On dynein light chain roadblock-type 2 from Lepeophtheirus salmonis, the surface covered by this nanobody combines strands, helices and loops, mixing hydrophobic side chains with charged ones. All structures and binding outcomes here are computed, and none has experimental support. Numbering runs sequentially along each chain.

Target: MLVEEMEEKFKRIVSHTRNEDVLGGLIIDEEGSVIKSTLDNKLTETYADFIAELVSNARKLFRNLDDDVTFFRYTTKKFNVMIALDKSFLFVVLTSSYLASNVN

Starting nanobody: QVQLVESGGGLVQPGGSLRLSCAASGFTIGDAPTNWYRQVPGQGLEWVTSILIDGSTYYADSVKGRFTVSRDNPKSTVSLQMNSLKPEDTGVYYCMAVLNVASLDKHWGQGTQVTVSS

In silico complex, binder last:
């Protein structure tokens, strides 16, 4: 994976943030092994394990329909998570809604 | 004591340039994702650019190619170089750093006014 290719894919994901605070991101393989992360170690390990399992389950569903997942997004109380699937890698961007935050 | 202070705003004519600075104290700027936002009159808060812990940078489409974000860890600052300014860039520019992503420990500066007008 070239550094330039990785940066371009993160840039594409960030363009979908919809007025959100960009917190960081990570790249993992299909097994959940961390390739690169801008998050702290604890958060990286937690998200890598969860996302690899989530993506694996999502792929099983759509492969039964002769289809495949290329991108999805989910929202929790704290975070928005965007996941782009490209080749054998998962590109993950973590954001939060700044609409709930005040400036100072 | 954690603090962020923006500076460098002002009045500039269209096509001009400004350099904003966000000075951090009380934490290590290189350990925190840092974002620039702007409050445009009549619109909500708009994300402008981010610089992440690994030094990677990202830009909103409306500023791409005109704005450059950078970080100087020894000086504990994040800077925003704004070139080819347009009237629609007018607004209050805020920097925000996330000291702890898991807890959403966000710290905002007070903002600096940028006005692009003939």
């Amino acid at each position: 994976m070239l550094v330039e290719e990785m940066e371009e894919k993160f840039k594409r994901i960030v363009s979908h943030t919809r007025n959100e605070d960009v917190l960081g991101g990570l790249i993992i393989d299909e097994e959940g092994s961390v390739i690169k992360s801008t998050l702290d170690n604890k958060l990286t390990e937690t998200y890598a394990d969860f996302i690899a399992e989530l993506v694996s389950n999502a792929r099983k569903l759509f492969r039964n329909l002769d289809d495949d997942v290329t991108f999805f997004r989910y929202t929790t109380k704290k975070f928005n998570v965007m996941i782009a699937l490209d080749k054998s890698f998962l590109f993950v961007v973590l954001t939060s809604s700044y609409l709930a935050s005040n400036v100072n | 004591q954690v603090q962020l202070v923006e500076s460098g705003g002002g009045l500039v004519q269209p096509g001009g340039s400004l350099r904003l600075s966000c000075a951090a104290s009380g934490f290590t700027i290189g350990d925190a994702p840092t974002n620039w936002y702007r409050q445009v009159p009549g619109q909500g808060l708009e994300w402008v650019t981010s610089i992440l812990i690994d030094g990677s940078t990202y830009y909103a489409d409306s500023v791409k190619g005109r704005f450059t974000v950078s970080r100087d860890n020894p000086k504990s600052t994040v800077s925003l170089q704004m070139n080819s300014l347009k009237p629609e860039d007018t607004g209050v520019y805020y920097c925000m750093a996330v000291l702890n992503v898991a807890s959403l420990d966000k710290h905002w500066g007070q903002g600096t006014q940028v006005t692009v007008s003939s």

For p.Leu104Arg, predicted binding is lower than for the starting design. The binder's Leu104, in CDR3, rests against target Lys78, Phe79 and Ser96, whereas the mutant has no reliable placement. Arginine probably fits poorly between an aromatic ring and another positive charge.

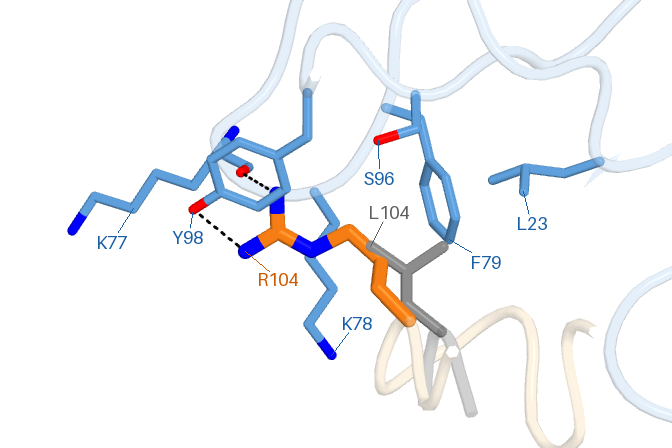
Position 104 in p.Leu104Arg near target Lys78, Phe79 and Ser96, with the old side chain gray, the new one orange and target residues blue. The close-ups each come from a single predicted structure, whose polar contacts are dashed; the text goes by what most predictions agree on, which may be fewer bonds.

The pair p.Leu52Ile/p.Ile53Pro leaves the predicted hold much tighter. In CDR2, Leu52 touches target Gly24 and Thr38, while Ile52 reaches Val22 and Thr38. Position 53 gives up a marginal contact with target Thr38. Elsewhere, the binder's Asn35 meets target Asp21, and its Tyr37 and Leu45 gain hydrogen bonds to the target backbone, though its Tyr94 leaves target Val103. Isoleucine may fit better, or proline may stiffen the loop, but their contributions cannot be separated. Both are carried forward.

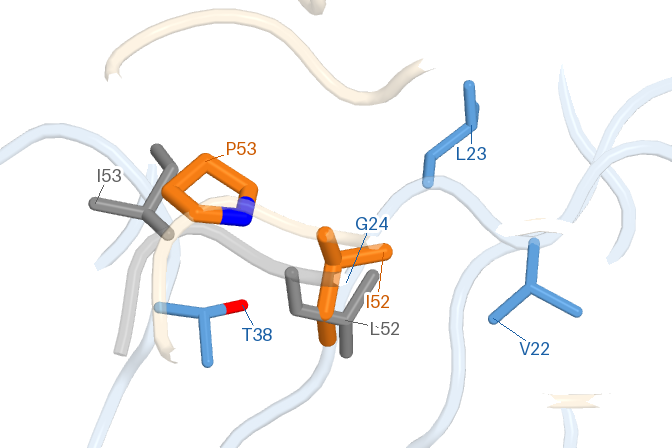
The p.Leu52Ile/p.Ile53Pro substitutions beside target Val22, Gly24 and Thr38.

Against the target, p.Val101Tyr makes for a far worse predicted binder than the best design so far. Val101 of CDR3 sits among target Leu23, Leu43 and Phe79. With tyrosine no dependable pose emerges, perhaps because this hydrophobic patch cannot accommodate a large, rigid ring.

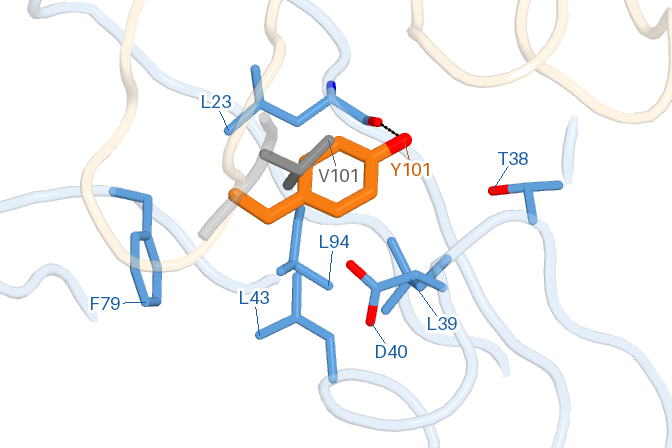
The p.Val101Tyr substitution with target Leu23, Leu43 and Phe79.

Carrying p.Ser50Trp/p.Thr57Leu, the binder is expected to attach less firmly. Ser50 of CDR2 hydrogen-bonds to the backbone of target Val22. Tryptophan forfeits that bond and spreads over target Phe10, Val14, Val22, Gly24 and Thr38, while position 57 only grazes target Lys11, before and after. The binder shifts: its Pro33 leaves target Leu23, and its Asn35 and Tyr37 find new backbone partners. The added bulk may displace a well-seated interface, although the leucine could contribute.

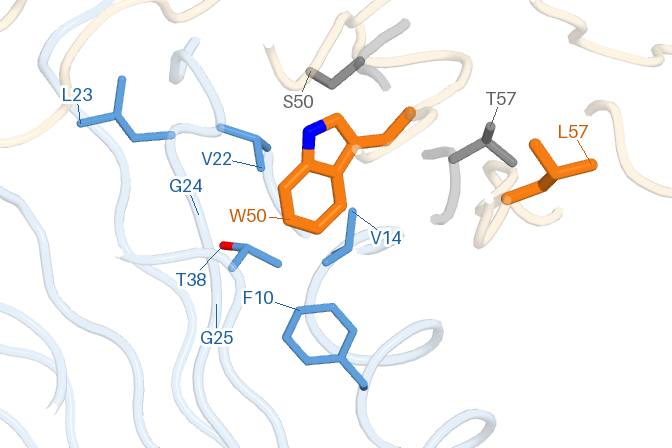
The p.Ser50Trp/p.Thr57Leu mutant near target Phe10, Val14, Val22 and Thr38.

In the calculations, p.Asp54Asn/p.Tyr58His appears to compromise binding severely. Within CDR2, Asp54 forms a salt bridge with target Lys36, and Tyr58 covers target Phe10, Lys11, Val14 and Val22. The mutant's position is uncertain. Losing the charge or shrinking the ring could each be responsible.

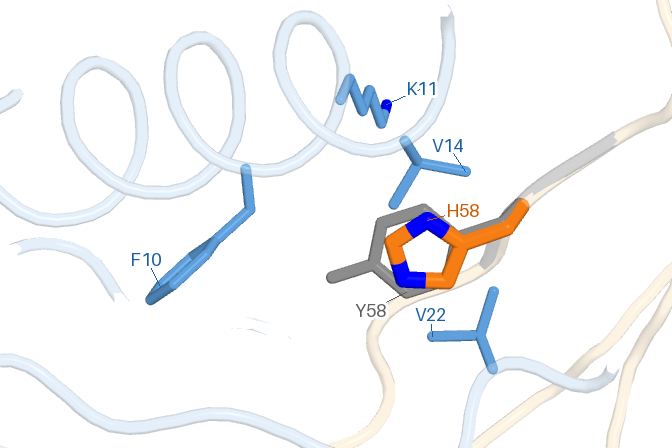
The p.Tyr58His substitution, laid onto the earlier pose, with target Phe10, Lys11, Val14 and Val22.

For p.Val101Met/p.Lys106Arg, modelled binding is far lower. Alongside the hydrophobic contacts of the binder's Val101, Lys106 of CDR3 forms a salt bridge with target Asp21 and hydrogen bonds to Ser96 and the backbone of Ser97 and Ala100. The mutant yields no trustworthy complex. Arginine keeps the charge but may be too broad for this network, though methionine could equally be at fault.

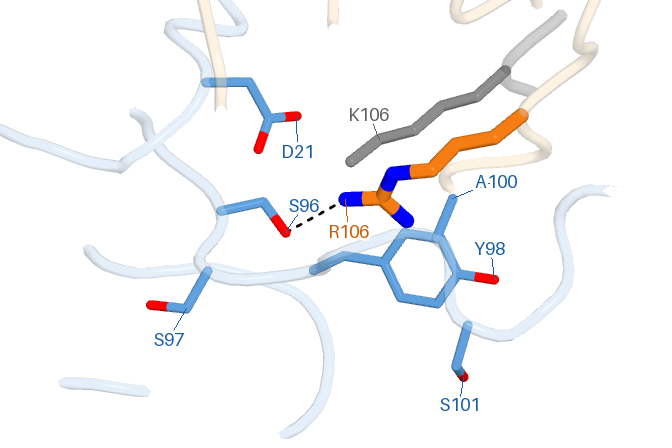
The p.Lys106Arg substitution among target Asp21, Ser96, Ser97 and Ala100.

With p.Ile52His, the predicted hold is looser than in the best design so far. The binder adopts a different pose, in which His52 hydrogen-bonds to target Thr17, Arg18 and Tyr98 instead of lying on Val22 and Thr38. A polar ring seems a poor replacement for branched hydrocarbon at the original site.

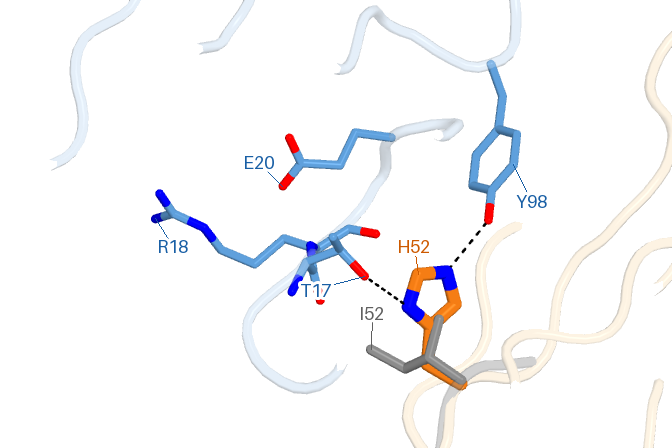
The p.Ile52His substitution near target Thr17, Arg18 and Tyr98, with the old binder laid onto the new pose.

The substitution p.Ser50Arg makes for a much worse binder in the model. Where the binder's small serine bonds to the backbone of target Val22, arginine gives no settled arrangement. There is probably too little room for a long, charged side chain so near the target strand.

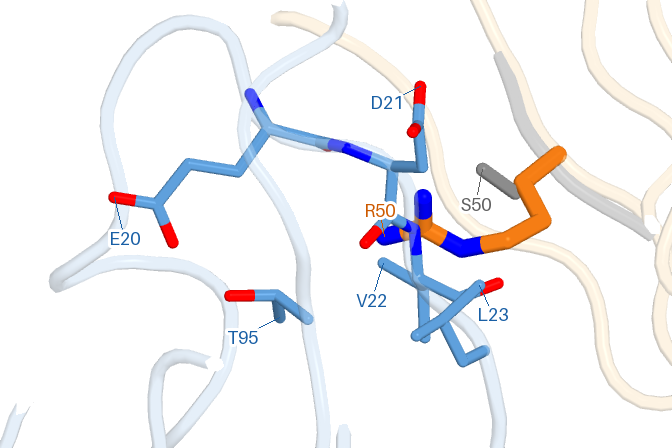
The p.Ser50Arg substitution, laid onto the earlier pose, beside target Glu20, Asp21 and Val22.

Carrying p.Tyr58Leu, the binder is predicted to attach far less firmly, and it cannot be placed with confidence. Leucine is hydrophobic, but presumably lacks the reach and flat face with which tyrosine spans target Phe10, Lys11, Val14 and Val22.

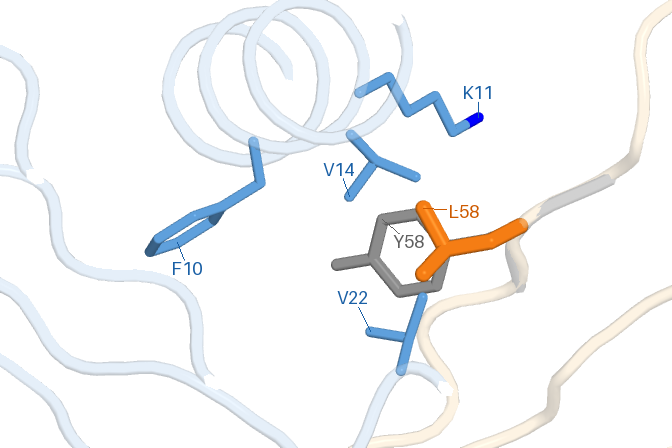
The p.Tyr58Leu substitution, laid onto the earlier pose, facing target Phe10, Lys11, Val14 and Val22.

By computation, p.Ser103Gln/p.Leu104Thr appears to weaken binding greatly. In CDR3, Ser103 makes a backbone hydrogen bond with target Asn102, and Leu104 nestles against target Lys78, Phe79, Ser96 and Ala100. No convincing pose remains. The shorter, more polar threonine may underfill the leucine's site, but its effect is not isolated from that of glutamine.

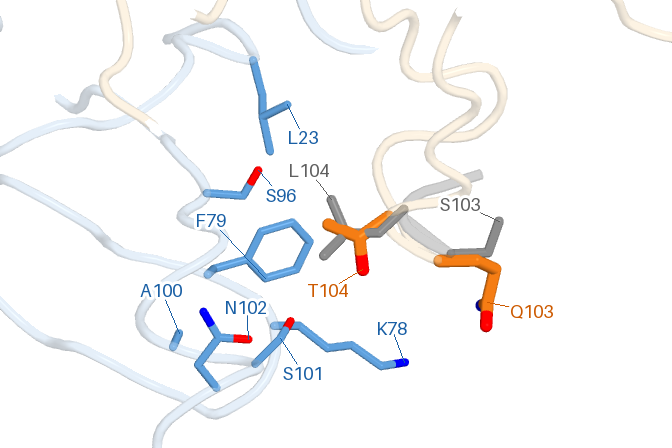
The p.Ser103Gln/p.Leu104Thr substitutions near target Lys78, Phe79, Ser96 and Asn102.

For p.Asn35Arg, expected binding is far lower. Asn35 of CDR1 lies against target Asp21, so arginine might seem to offer a salt bridge, yet the mutant finds no clear binding mode. Crowding is plausible, since the binder's Tyr37, Met96 and Lys106 already surround that aspartate.

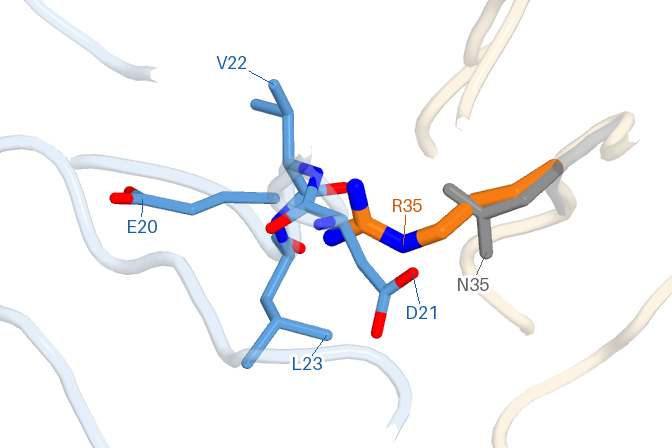
The p.Asn35Arg substitution, laid onto the earlier pose, next to target Glu20, Asp21 and Val22.

The substitution p.Ser103Arg leaves the computed hold tighter. The serine's backbone hydrogen bond with target Asn102 gives way to fleeting contacts between arginine and target Lys78, Asn102 and Asn104, which do not explain the gain. Arg103 joins Ile52 and Pro53 in the best design so far.

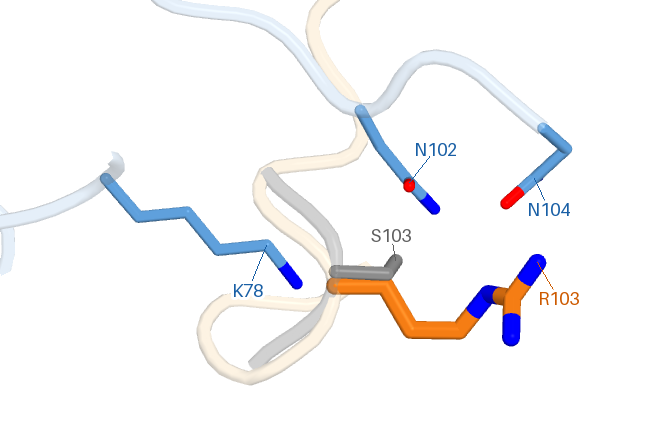
The p.Ser103Arg substitution with target Lys78, Asn102 and Asn104.

Against the target, p.Thr57Val/p.Val101Gln makes for an essentially unchanged predicted binder. Position 57 still only brushes target Lys11. Where Val101 touches target Leu23 and Leu43, glutamine contacts Leu39, Asp40 and Leu43 and hydrogen-bonds to the backbone of Leu23 and Asp40. Meanwhile, the binder's Met96 loses its contact with target Asp21, and its Lys106 loses the salt bridge. Gains and losses may cancel, and neither substitution is kept.

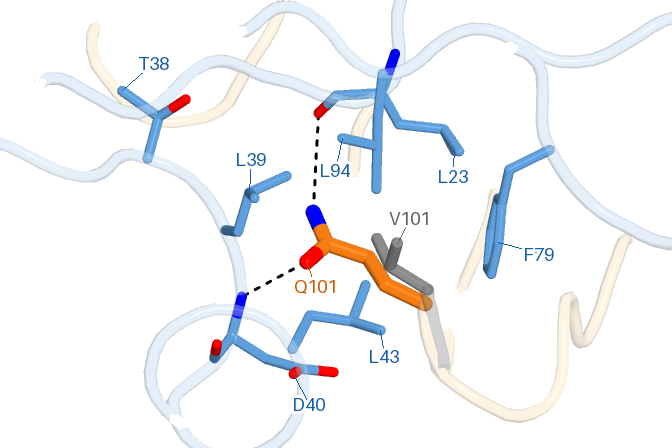
The p.Val101Gln substitution among target Leu23, Leu39, Asp40 and Leu43.

Carrying p.Ile52Val, the binder is expected to attach less firmly. One carbon smaller, valine still touches target Val22 but no longer Thr38, and the salt bridge between the binder's Asp54 and target Lys36 disappears. Isoleucine's extra reach may help seat this part of CDR2.

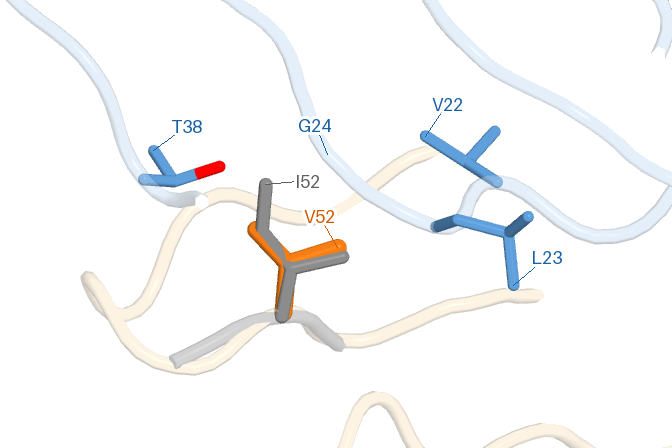
The p.Ile52Val substitution beside target Val22 and Thr38.

In the predictions, p.Pro53Leu/p.Tyr58Asn appears to compromise binding heavily. Leucine touches target Thr38, where proline has no lasting contact. Asparagine hydrogen-bonds to target Thr17 and the backbone of Val14, but abandons Phe10, Lys11 and Val22. The binder's Asp61 gains a salt bridge with target Arg18, while its framework residues Leu45 and Trp47 lose their backbone bonds to target Asn19. The lost aromatic cover is a likely cause, as with the other replacements of Tyr58, though removing proline may also matter.

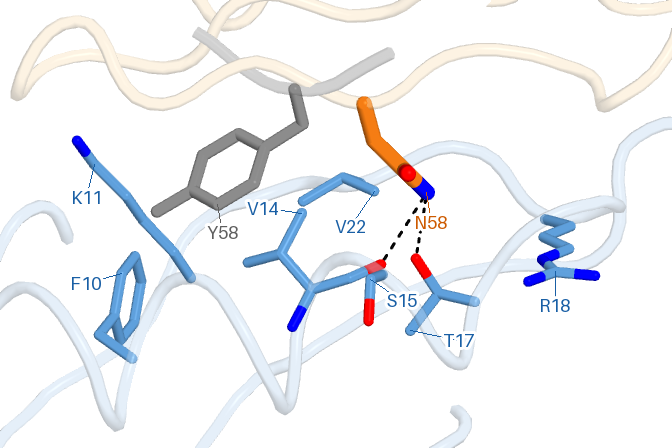
The p.Tyr58Asn substitution near target Phe10, Val14, Thr17 and Val22.

With p.Ser50Glu, the modelled hold is much looser, and no credible pose is found. Glutamate replaces the hydroxyl that bonds to the backbone of target Val22 with a negative charge near target Asp21. Since tryptophan and arginine also fare poorly here, size is the likeliest shared problem.

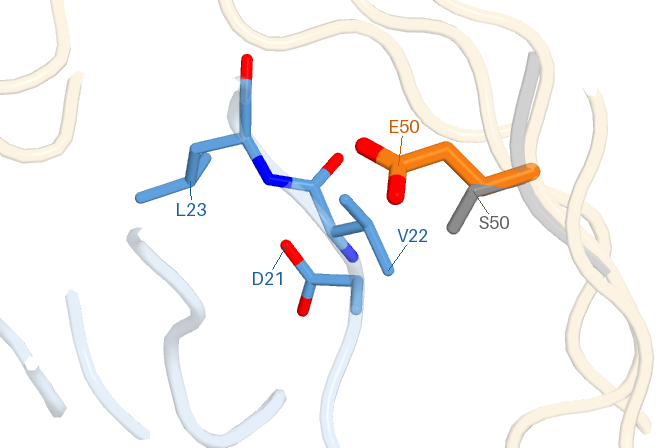
The p.Ser50Glu substitution, laid onto the earlier pose, with target Asp21, Val22 and Leu23.

The best design overall is p.Leu52Ile/p.Ile53Pro/p.Ser103Arg, which has a confidently modelled interface and is predicted to bind far better than the starting nanobody.

Final sequence: QVQLVESGGGLVQPGGSLRLSCAASGFTIGDAPTNWYRQVPGQGLEWVTSIIPDGSTYYADSVKGRFTVSRDNPKSTVSLQMNSLKPEDTGVYYCMAVLNVARLDKHWGQGTQVTVSS

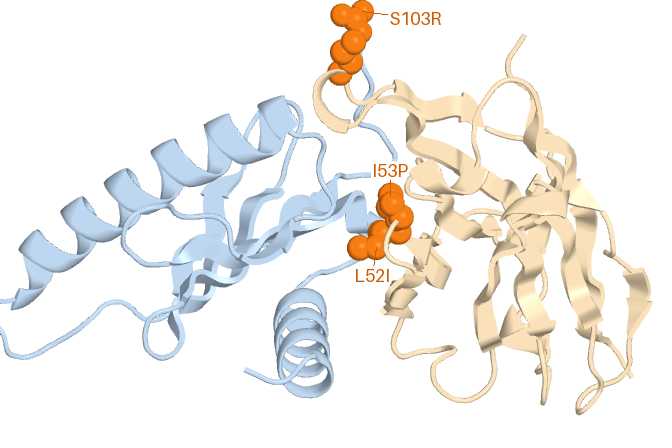
The whole final complex, with the target pale blue, the binder pale orange and side chains that differ from the start as orange spheres.

On this target, the predictions favor a binder that fits closely along the strand from Asp21 to Gly24. Binder position 50 suits a small hydrogen-bonding serine, and Asn35, Tyr37 and Lys106 gather around target Asp21. In CDR2, the preferred residues are isoleucine at 52, accompanied by proline at 53, and a broad tyrosine at 58 over the target helix, with Asp54 paired to target Lys36. In CDR3, they are leucine at 104 against target Phe79, arginine at 103 for reasons that remain unclear, and valine at 101, where glutamine is tolerated alongside Val57.

The predictions argue against bulky or charged residues at binder position 50, arginine at 35 or 104, tyrosine at 101, histidine or valine at 52, and smaller residues at 58. Extra contacts seem to count for little when they cost the binder its close fit to the strand.